The target was a bacterial PTS system IIB component of the L-Asc family.

Target sequence: MAKENMSFIVCCANGAGSSLMMKMTMQKMLDTVGIKPGKVHHCALSEGKTAASQYDVVFCAQNFANMFKDAEKKGTVVIGLRNIMSAREMEDKMKEKGLL

Starting nanobody, numbered sequentially along the chain: DVQLVESGGGLVQPGGSLRLSCAASGFTSDLRAMGWFRQAPGKEREFIGAIRLAIGNPYYAVSEKGRFTISRDNSKNTLYLQMNSLRPEDTAVYYCAAADYFGPMREAEEADYWGQGTLVTVSS

Here is the predicted structure of the unmutated complex.
């Protein structure tokens, strides 16, 4: 199998500061579970809608998960969060999707 | 360099099933996607589906009706295409393809490596 460096994109509606905080929370979770990610990016939802198919996993607020249907059709796993600042929810949902 | 070798093609009756295999060898560590295309006589190469190798998540052509399933074995060096409920219009040369960039592989131009192809004939 090819090298397992999962790539991640984090998308938030509330501007660059919120998506940066989501990314930092995700990186803490990845460190805790022992995953070394490949490409990692954070952006607004509008950029994310078109960019997400270039990544293996998208994190976003649960209410916006439907914006990523095109990426999902291209094999991207879309993870919608109730609490976008919860590393525990990120980890739980990765387990639900079979990524852990 | 990466080599892809397909197997499992042959003659099958309508309604039958076949499982195609694609063995990958060589410098496979940089591969990001593997998948299947087919080319019927007189037609362009058509995407069937692929798998994101980092996460094992398959995805399929929009036109796919759920008759075909992509999987891989635990050794992670072999990709399968399970084809069920085969019809004469599925007659084609089936190609394994692989890409070593992070984006999805859905167009033939996005594949970096190709197998030789295996012929599937669906006929009474």
């Amino acid at each position: 199998m090819a090298k397992e460096n999962m790539s991640f994109i984090v998308c938030c509606a509330n501007g660059a500061g919120s998506s940066l905080m989501m990314k930092m929370t995700m990186q803490k979770m990845l460190d805790t579970v022992g995953i070394k990610p490949g490409k990692v990016h954070h952006c607004a939802l509008s950029e994310g809608k078109t960019a997400a198919s270039q990544y293996d996993v998208v994190f976003c607020a649960q209410n916006f998960a439907n914006m990523f249907k095109d990426a999902e059709k291209k094999g991207t796993v879309v993870i919608g969060l109730r609490n976008i600042m919860s590393a525990r929810e990120m980890e739980d949902k990765m387990k639900e999707k079979g990524l852990l | 360099d990466v080599q892809l070798v397909e197997s499992g093609g042959g003659l099958v009756q309508p309604g039958g099933s076949l499982r195609l295999s694609c063995a990958a060898s060589g410098f496979t560590s940089d591969l990001r996607a593997m998948g299947w295309f087919r080319q019927a006589p007189g037609k362009e190469r058509e995407f069937i589906g692929a798998i994101r190798l980092a996460i094992g998540n398959p995805y399929y052509a929009v036109s796919e009706k759920g008759r075909f399933t992509i999987s891989r074995d635990n050794s992670k060096n072999t990709l399968y295409l399970q084809m069920n409920s085969l019809r004469p219009e599925d007659t084609a040369v089936y190609y394994c393809a692989a890409a070593d960039y992070f984006g999805p592989m859905r167009e033939a131009e996005e594949a970096d490596y190709w197998g030789q192809g295996t012929l599937v004939t669906v006929s009474s």

All structures came from computer models, and the effects on binding were predicted from them rather than measured.

Mutant 1 was R32->Q/P104->N. In the starting binder, R32 of CDR1 grazed target N5, and P104 of CDR3 rested against target S53 and K74. On the matter of this pair, predicted binding suffered badly. The mutant had no reliable placement on the target. Losing the rigid proline ring may have loosened CDR3, but the effects of the two changes could not be separated. The starting design remained the running best.

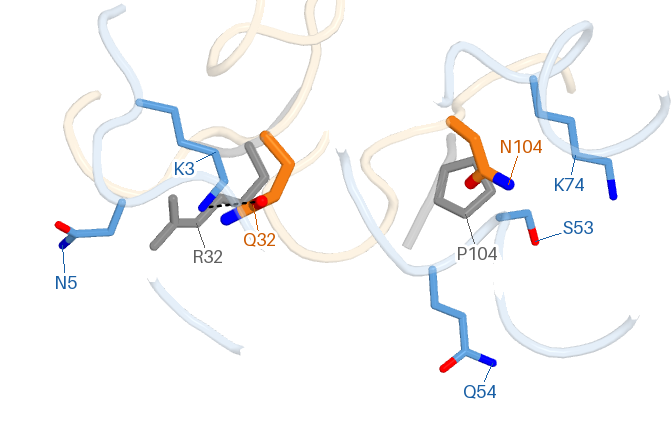
R32->Q/P104->N near target K3, N5, S53, Q54 and K74, with old side chains in gray, new ones in orange and target residues in blue. The close-ups each come from a single predicted structure, whose polar contacts are dashed; the text goes by what most predictions agree on, which may be fewer bonds.

Mutant 2, R52->L/A54->I, altered CDR2. Binder R52 formed a salt bridge with target D56, hydrogen-bonded to T76 and the backbone of S53, Y55 and K74, and lay against G75. Binder A54 touched target M6. The pair appeared to impair modelled binding severely and was dropped. No dependable pose emerged. Leucine cannot supply arginine's polar bonds, a likely cause, although extra bulk at 54 could have contributed.

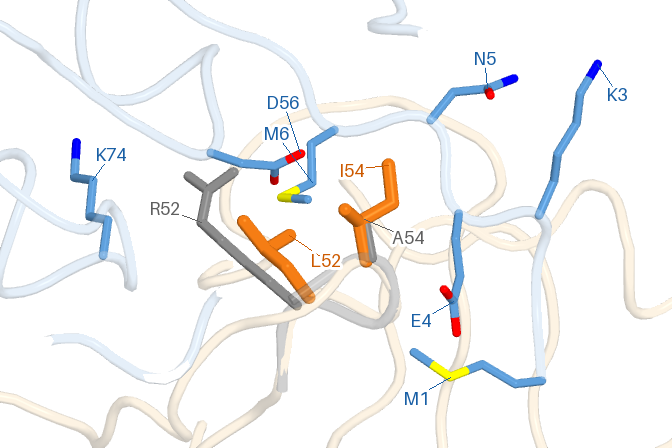
R52->L/A54->I, overlaid on the earlier design's pose, with target residues including M1, M6, D56 and K74.

Mutant 3 was Y59->N/P104->Q. Binder Y59, in CDR2, lay against target K74 and G75, while P104 met target S53 and the same lysine. For this binder, the pair was predicted to hinder binding greatly, and it was not kept. The bound arrangement became uncertain, perhaps because both rings beside target K74 had given way to flexible polar amides.

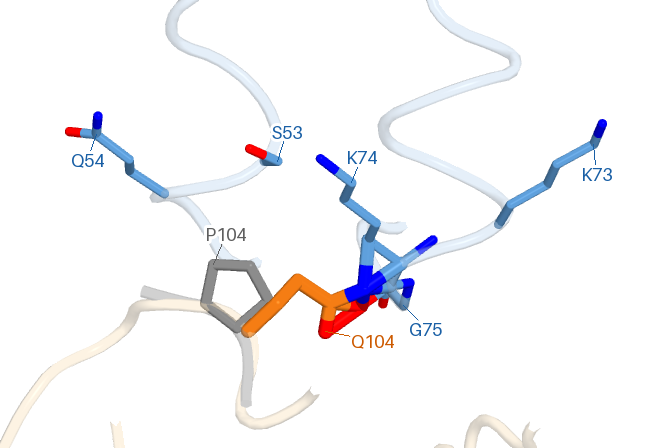
P104->Q with target S53, Q54, K73, K74 and G75.

Mutant 4 carried one change, T28->L, at a CDR1 residue that only brushed target A2. The computed hold on the target was neither tighter nor looser, so T28 stayed. Leucine made no lasting contact, which suggested that this position was too peripheral for a larger hydrophobic side chain to matter.

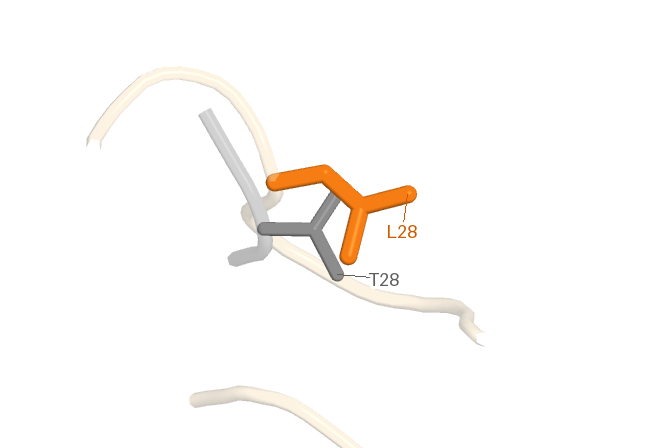
T28->L, with no target residue near enough to draw.

Mutant 5, Y59->I, replaced the binder ring that lay against target K74 and G75. As far as predicted binding went, the change was highly detrimental, and tyrosine was retained. The model gave no trustworthy pose. Hydrophobicity alone seemed insufficient here: a short, branched side chain probably could not match the reach and flat face of an aromatic ring.

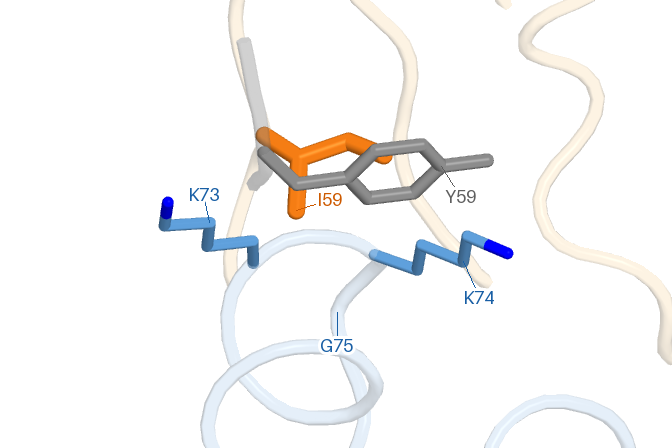
Y59->I beside target K73, K74 and G75.

Mutant 6, R32->D, reversed the charge of the CDR1 residue that grazed target N5. On the matter of this reversal, predicted binding suffered, and the starting design still stood. The complex could not be placed with confidence. So light a contact did not readily explain the loss, though arginine's length or charge may have mattered.

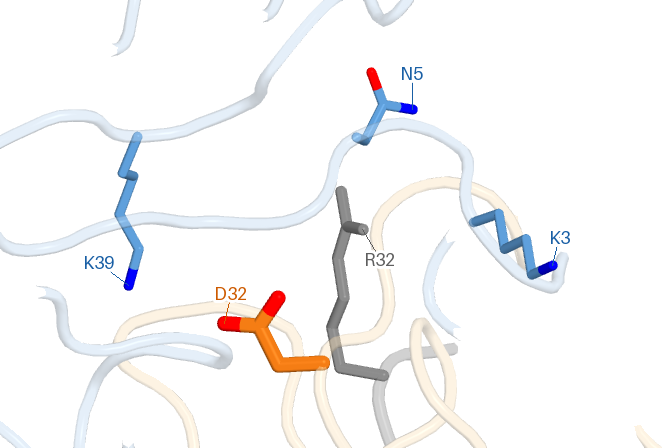
R32->D near target K3, N5 and K39.

Mutant 7 was I55->M/P104->Q. Binder I55, in CDR2, nestled among target M6, D56 and L99, and P104 touched target S53 and K74. The pair appeared to impair computed binding sharply and was set aside. No reliable pose was found. All three mutants lacking P104 had now fared very poorly, hinting that the proline mattered, but each had carried a second change.

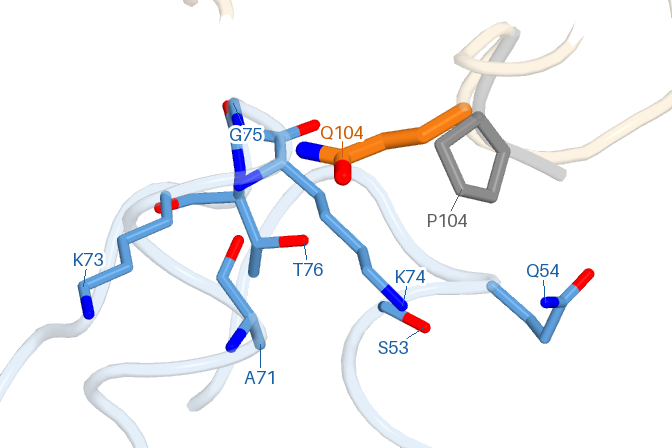
P104->Q, overlaid on the earlier design's pose, with target residues including S53, Q54 and K74.

Mutant 8, F102->Y/R106->D, altered CDR3. Binder F102 leaned on target K39, while R106 lay against target K74 and hydrogen-bonded to the backbone of K73. For this binder, the pair helped predicted binding, and the mutant became the running best. Y102 kept target K39 and also reached S7, and D106 formed a salt bridge with target K74. Swapping a positive charge for a negative one beside two lysines plausibly helped, as might the wider tyrosine contact, but neither was tested alone.

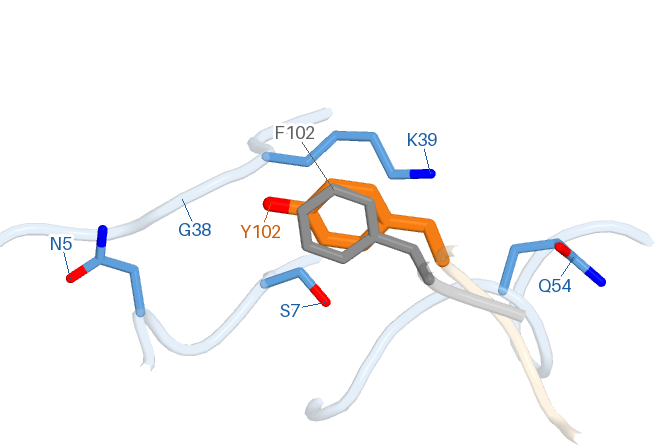
F102->Y with target N5, S7, G38, K39 and Q54.

Mutant 9 added the change N57->V in CDR2, where the asparagine touched target G75 and hydrogen-bonded to its backbone. The modelled hold on the target was tighter, and V57 was carried forward. Valine gave up the hydrogen bond but stayed against G75. A compact nonpolar group may have fitted there at a lower cost in shedding water than the amide did.

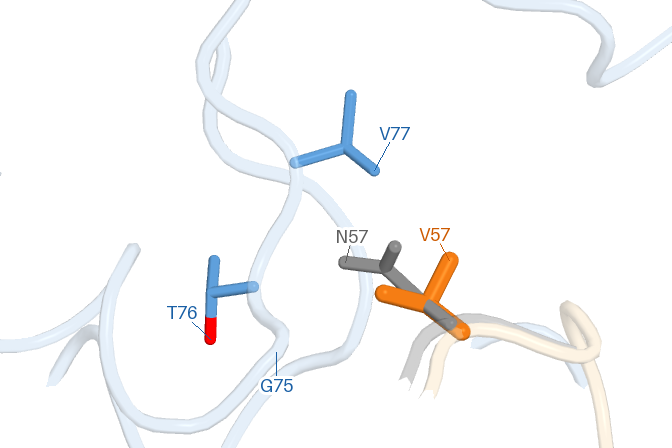
N57->V beside target G75, T76 and V77.

Mutant 10 was A99->R, at a binder CDR3 position with no persistent target contact. As far as predicted binding went, the change was beneficial, and it joined the running best. The arginine made no lasting contact either, and binder P104 lost its contact with target S53. The contacts did not explain the gain; an effect on the shape of CDR3 was one possibility.

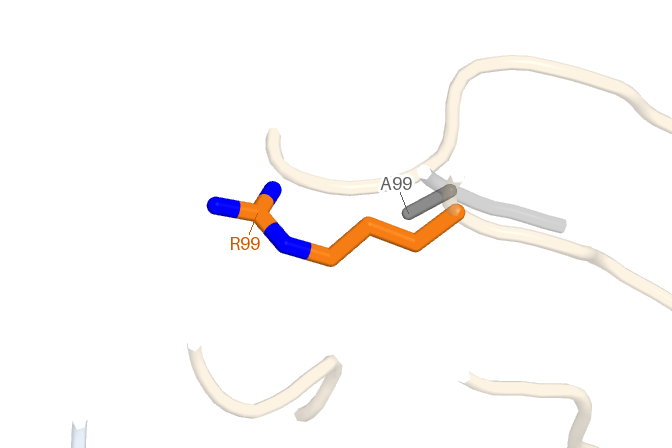
A99->R, with no target residue in drawing range.

Mutant 11, L31->D, put a charge in place of a CDR1 leucine that did not consistently touch the target. On the matter of L31->D, computed binding suffered, so leucine stayed. Aspartate also found no partner on the target. Any explanation was therefore indirect, such as the leucine helping to hold its own loop in shape.

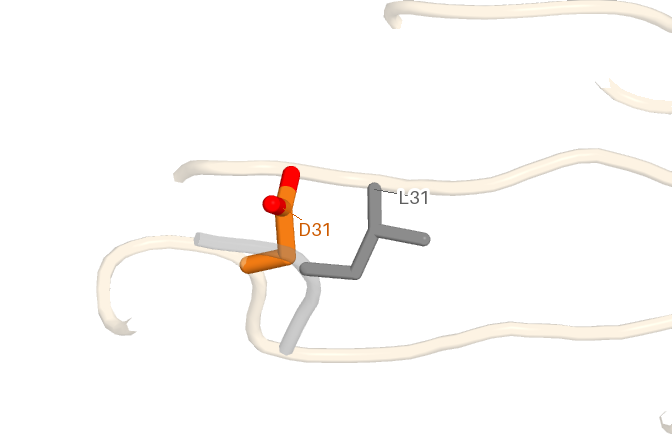
L31->D, with no target residue close enough to show.

Mutant 12 was S29->A/Y59->F. Binder S29, in CDR1, had no regular contact, and Y59 lay against target K74 and G75. The pair appeared to have essentially no effect on predicted binding and was not adopted. A29 brushed target A2, and F59 covered target K73, K74 and G75. Binder D106 gained packing against target K74, while P104 lost target Q54. Set beside the isoleucine result, this suggested that position 59 needed its ring more than its hydroxyl.

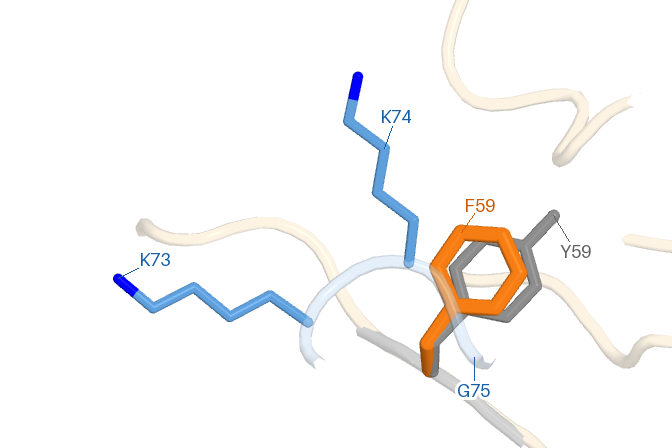
Y59->F beside target K73, K74 and G75.

Mutant 13, V57->L, lengthened the binder side chain resting on target G75. For this binder, the change hindered modelled binding, and valine was kept. Leucine lost G75 and only skimmed target V77, although binder D106 gained packing against target K74. With valine ahead of both asparagine and leucine, the site seemed to prefer a short, nonpolar side chain branched close to the backbone.

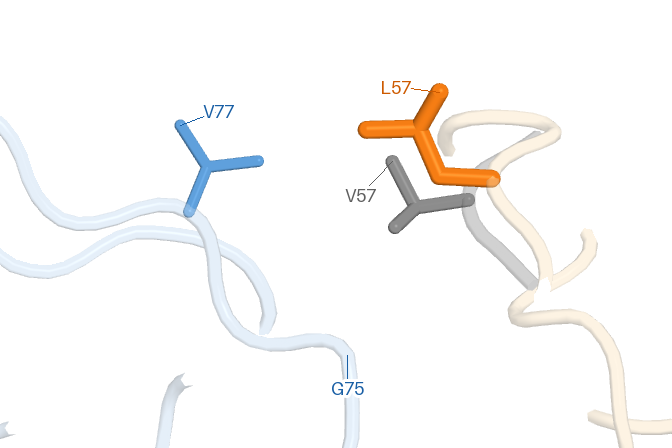
V57->L near target G75 and V77.

Mutant 14 combined three changes, S29->V/R52->K/Y102->F. Binder S29 had no stable contact, R52 bonded to target D56, T76 and the backbone of S53, Y55, K74 and G75, and Y102 touched target S7 and K39. The predicted hold on the target was far looser, and the running best stood. No credible pose remained. Lysine keeps the charge but cannot reproduce arginine's planar spread of hydrogen-bond donors, a plausible cause, though the other changes may have shared in the loss.

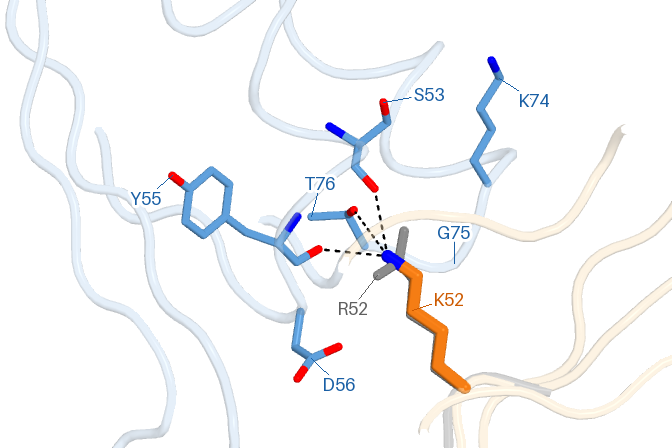
R52->K among target S53, Y55, D56, K74, G75 and T76.

Mutant 15, D30->S, removed a negative charge from a CDR1 position with no sustained target contact. As far as computed binding went, the change was neutral, and D30 stayed. Serine did not engage the target either, so the charge seemed to contribute little.

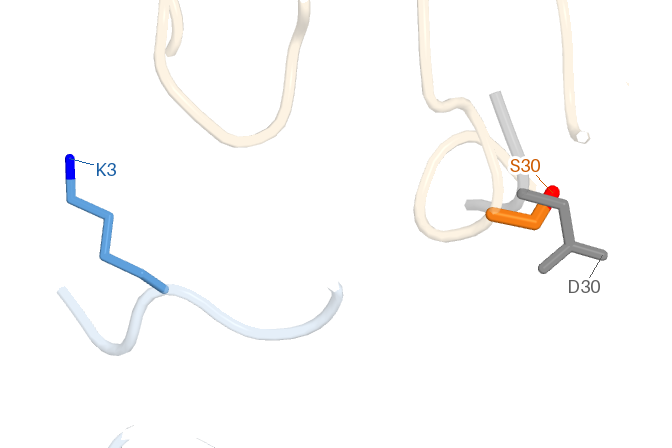
D30->S with target K3.

Mutant 16 was T28->R, at a CDR1 threonine that had no consistent target contact in the running best. On the matter of T28->R, predicted binding was essentially unaffected, and the change was left out. Arginine found no steady partner. Like the earlier leucine, it pointed to a tolerant position outside the working interface.

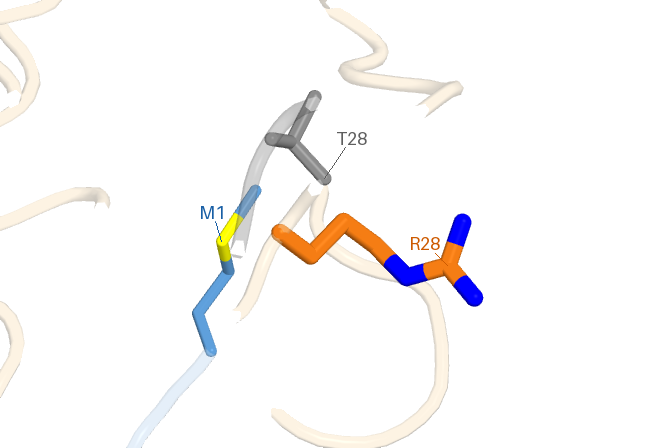
T28->R with target M1.

Mutant 17 was P58->A/Y101->R/D112->N, with the first change in CDR2 and the others in CDR3. None of the old residues held a lasting contact with the target. Together the changes appeared to improve modelled binding, and all three entered the running best. The new residues made no lasting contacts either, but binder D106 gained packing against target K74. That gain had also occurred in mutants that did not improve, so the contacts left the result unexplained, and no single change could be credited.

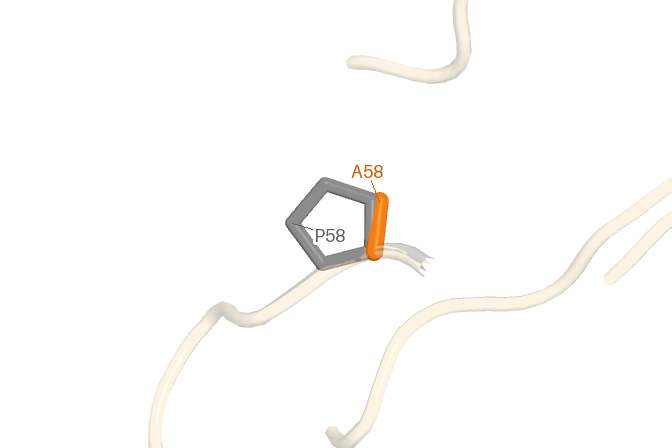
P58->A, with no target residue near enough to include.

Mutant 18 was R32->Y/R52->Q. Binder R32 by now hydrogen-bonded to the backbone of target N5, and R52 held its salt bridge to target D56 and its surrounding hydrogen bonds. For this binder, the pair was predicted to hinder binding severely, and it was discarded. The model settled on no reliable pose. Glutamine, shorter and uncharged, probably could not sustain the network at 52, but the loss of R32 may also have counted.

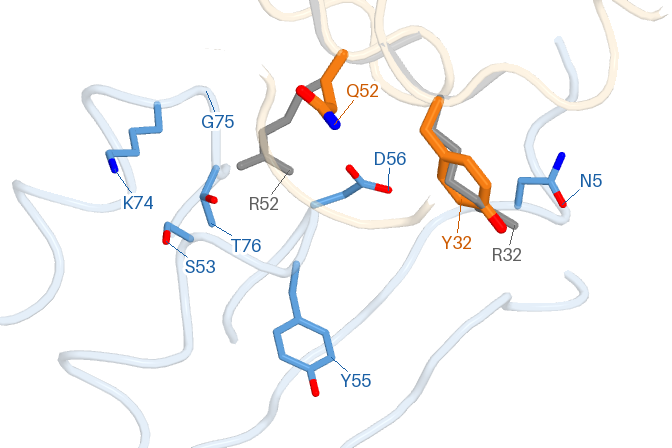
R32->Y/R52->Q, overlaid on the earlier design's pose, with target N5, S53, Y55, D56, K74, G75 and T76.

The best design overall was mutant 17, which carried N57->V/P58->A/A99->R/Y101->R/F102->Y/R106->D/D112->N relative to the start. Its predicted binding was far better than that of the starting design, and its interface was modelled with confidence.

Final sequence: DVQLVESGGGLVQPGGSLRLSCAASGFTSDLRAMGWFRQAPGKEREFIGAIRLAIGVAYYAVSEKGRFTISRDNSKNTLYLQMNSLRPEDTAVYYCAARDRYGPMDEAEEANYWGQGTLVTVSS

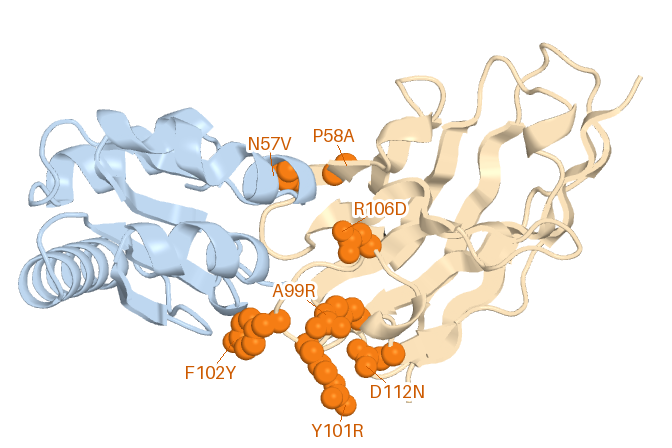
The whole final complex, with the target in pale blue, the binder in pale orange and side chains that differ from the start as orange spheres.

Overall, the predictions favored a binder centered on arginine at 52, paired with target D56 and hydrogen-bonded to T76 and the nearby backbone. Beside it, nonpolar binder residues L53, A54 and I55 covered target M1, M6 and L99. Around target K74 and G75, they favored a compact valine at 57, an aromatic ring at 59, proline at 104 and aspartate at 106. That aspartate arrived together with tyrosine at 102, which in the final model lay against target S7, G38 and K39 and hydrogen-bonded to the K39 backbone. Binder R32 and G103 added hydrogen bonds to the backbone of target N5 and Q54, respectively. Arginine at binder position 99 was favored without any steady contact.

The predictions argued against a nonaromatic residue at 59, leucine at 57 and aspartate at 31 or 32. They also disfavored every mutant that replaced R52 or P104, although neither was changed alone. The changes tried at binder positions 28 and 30 made little difference to predicted binding.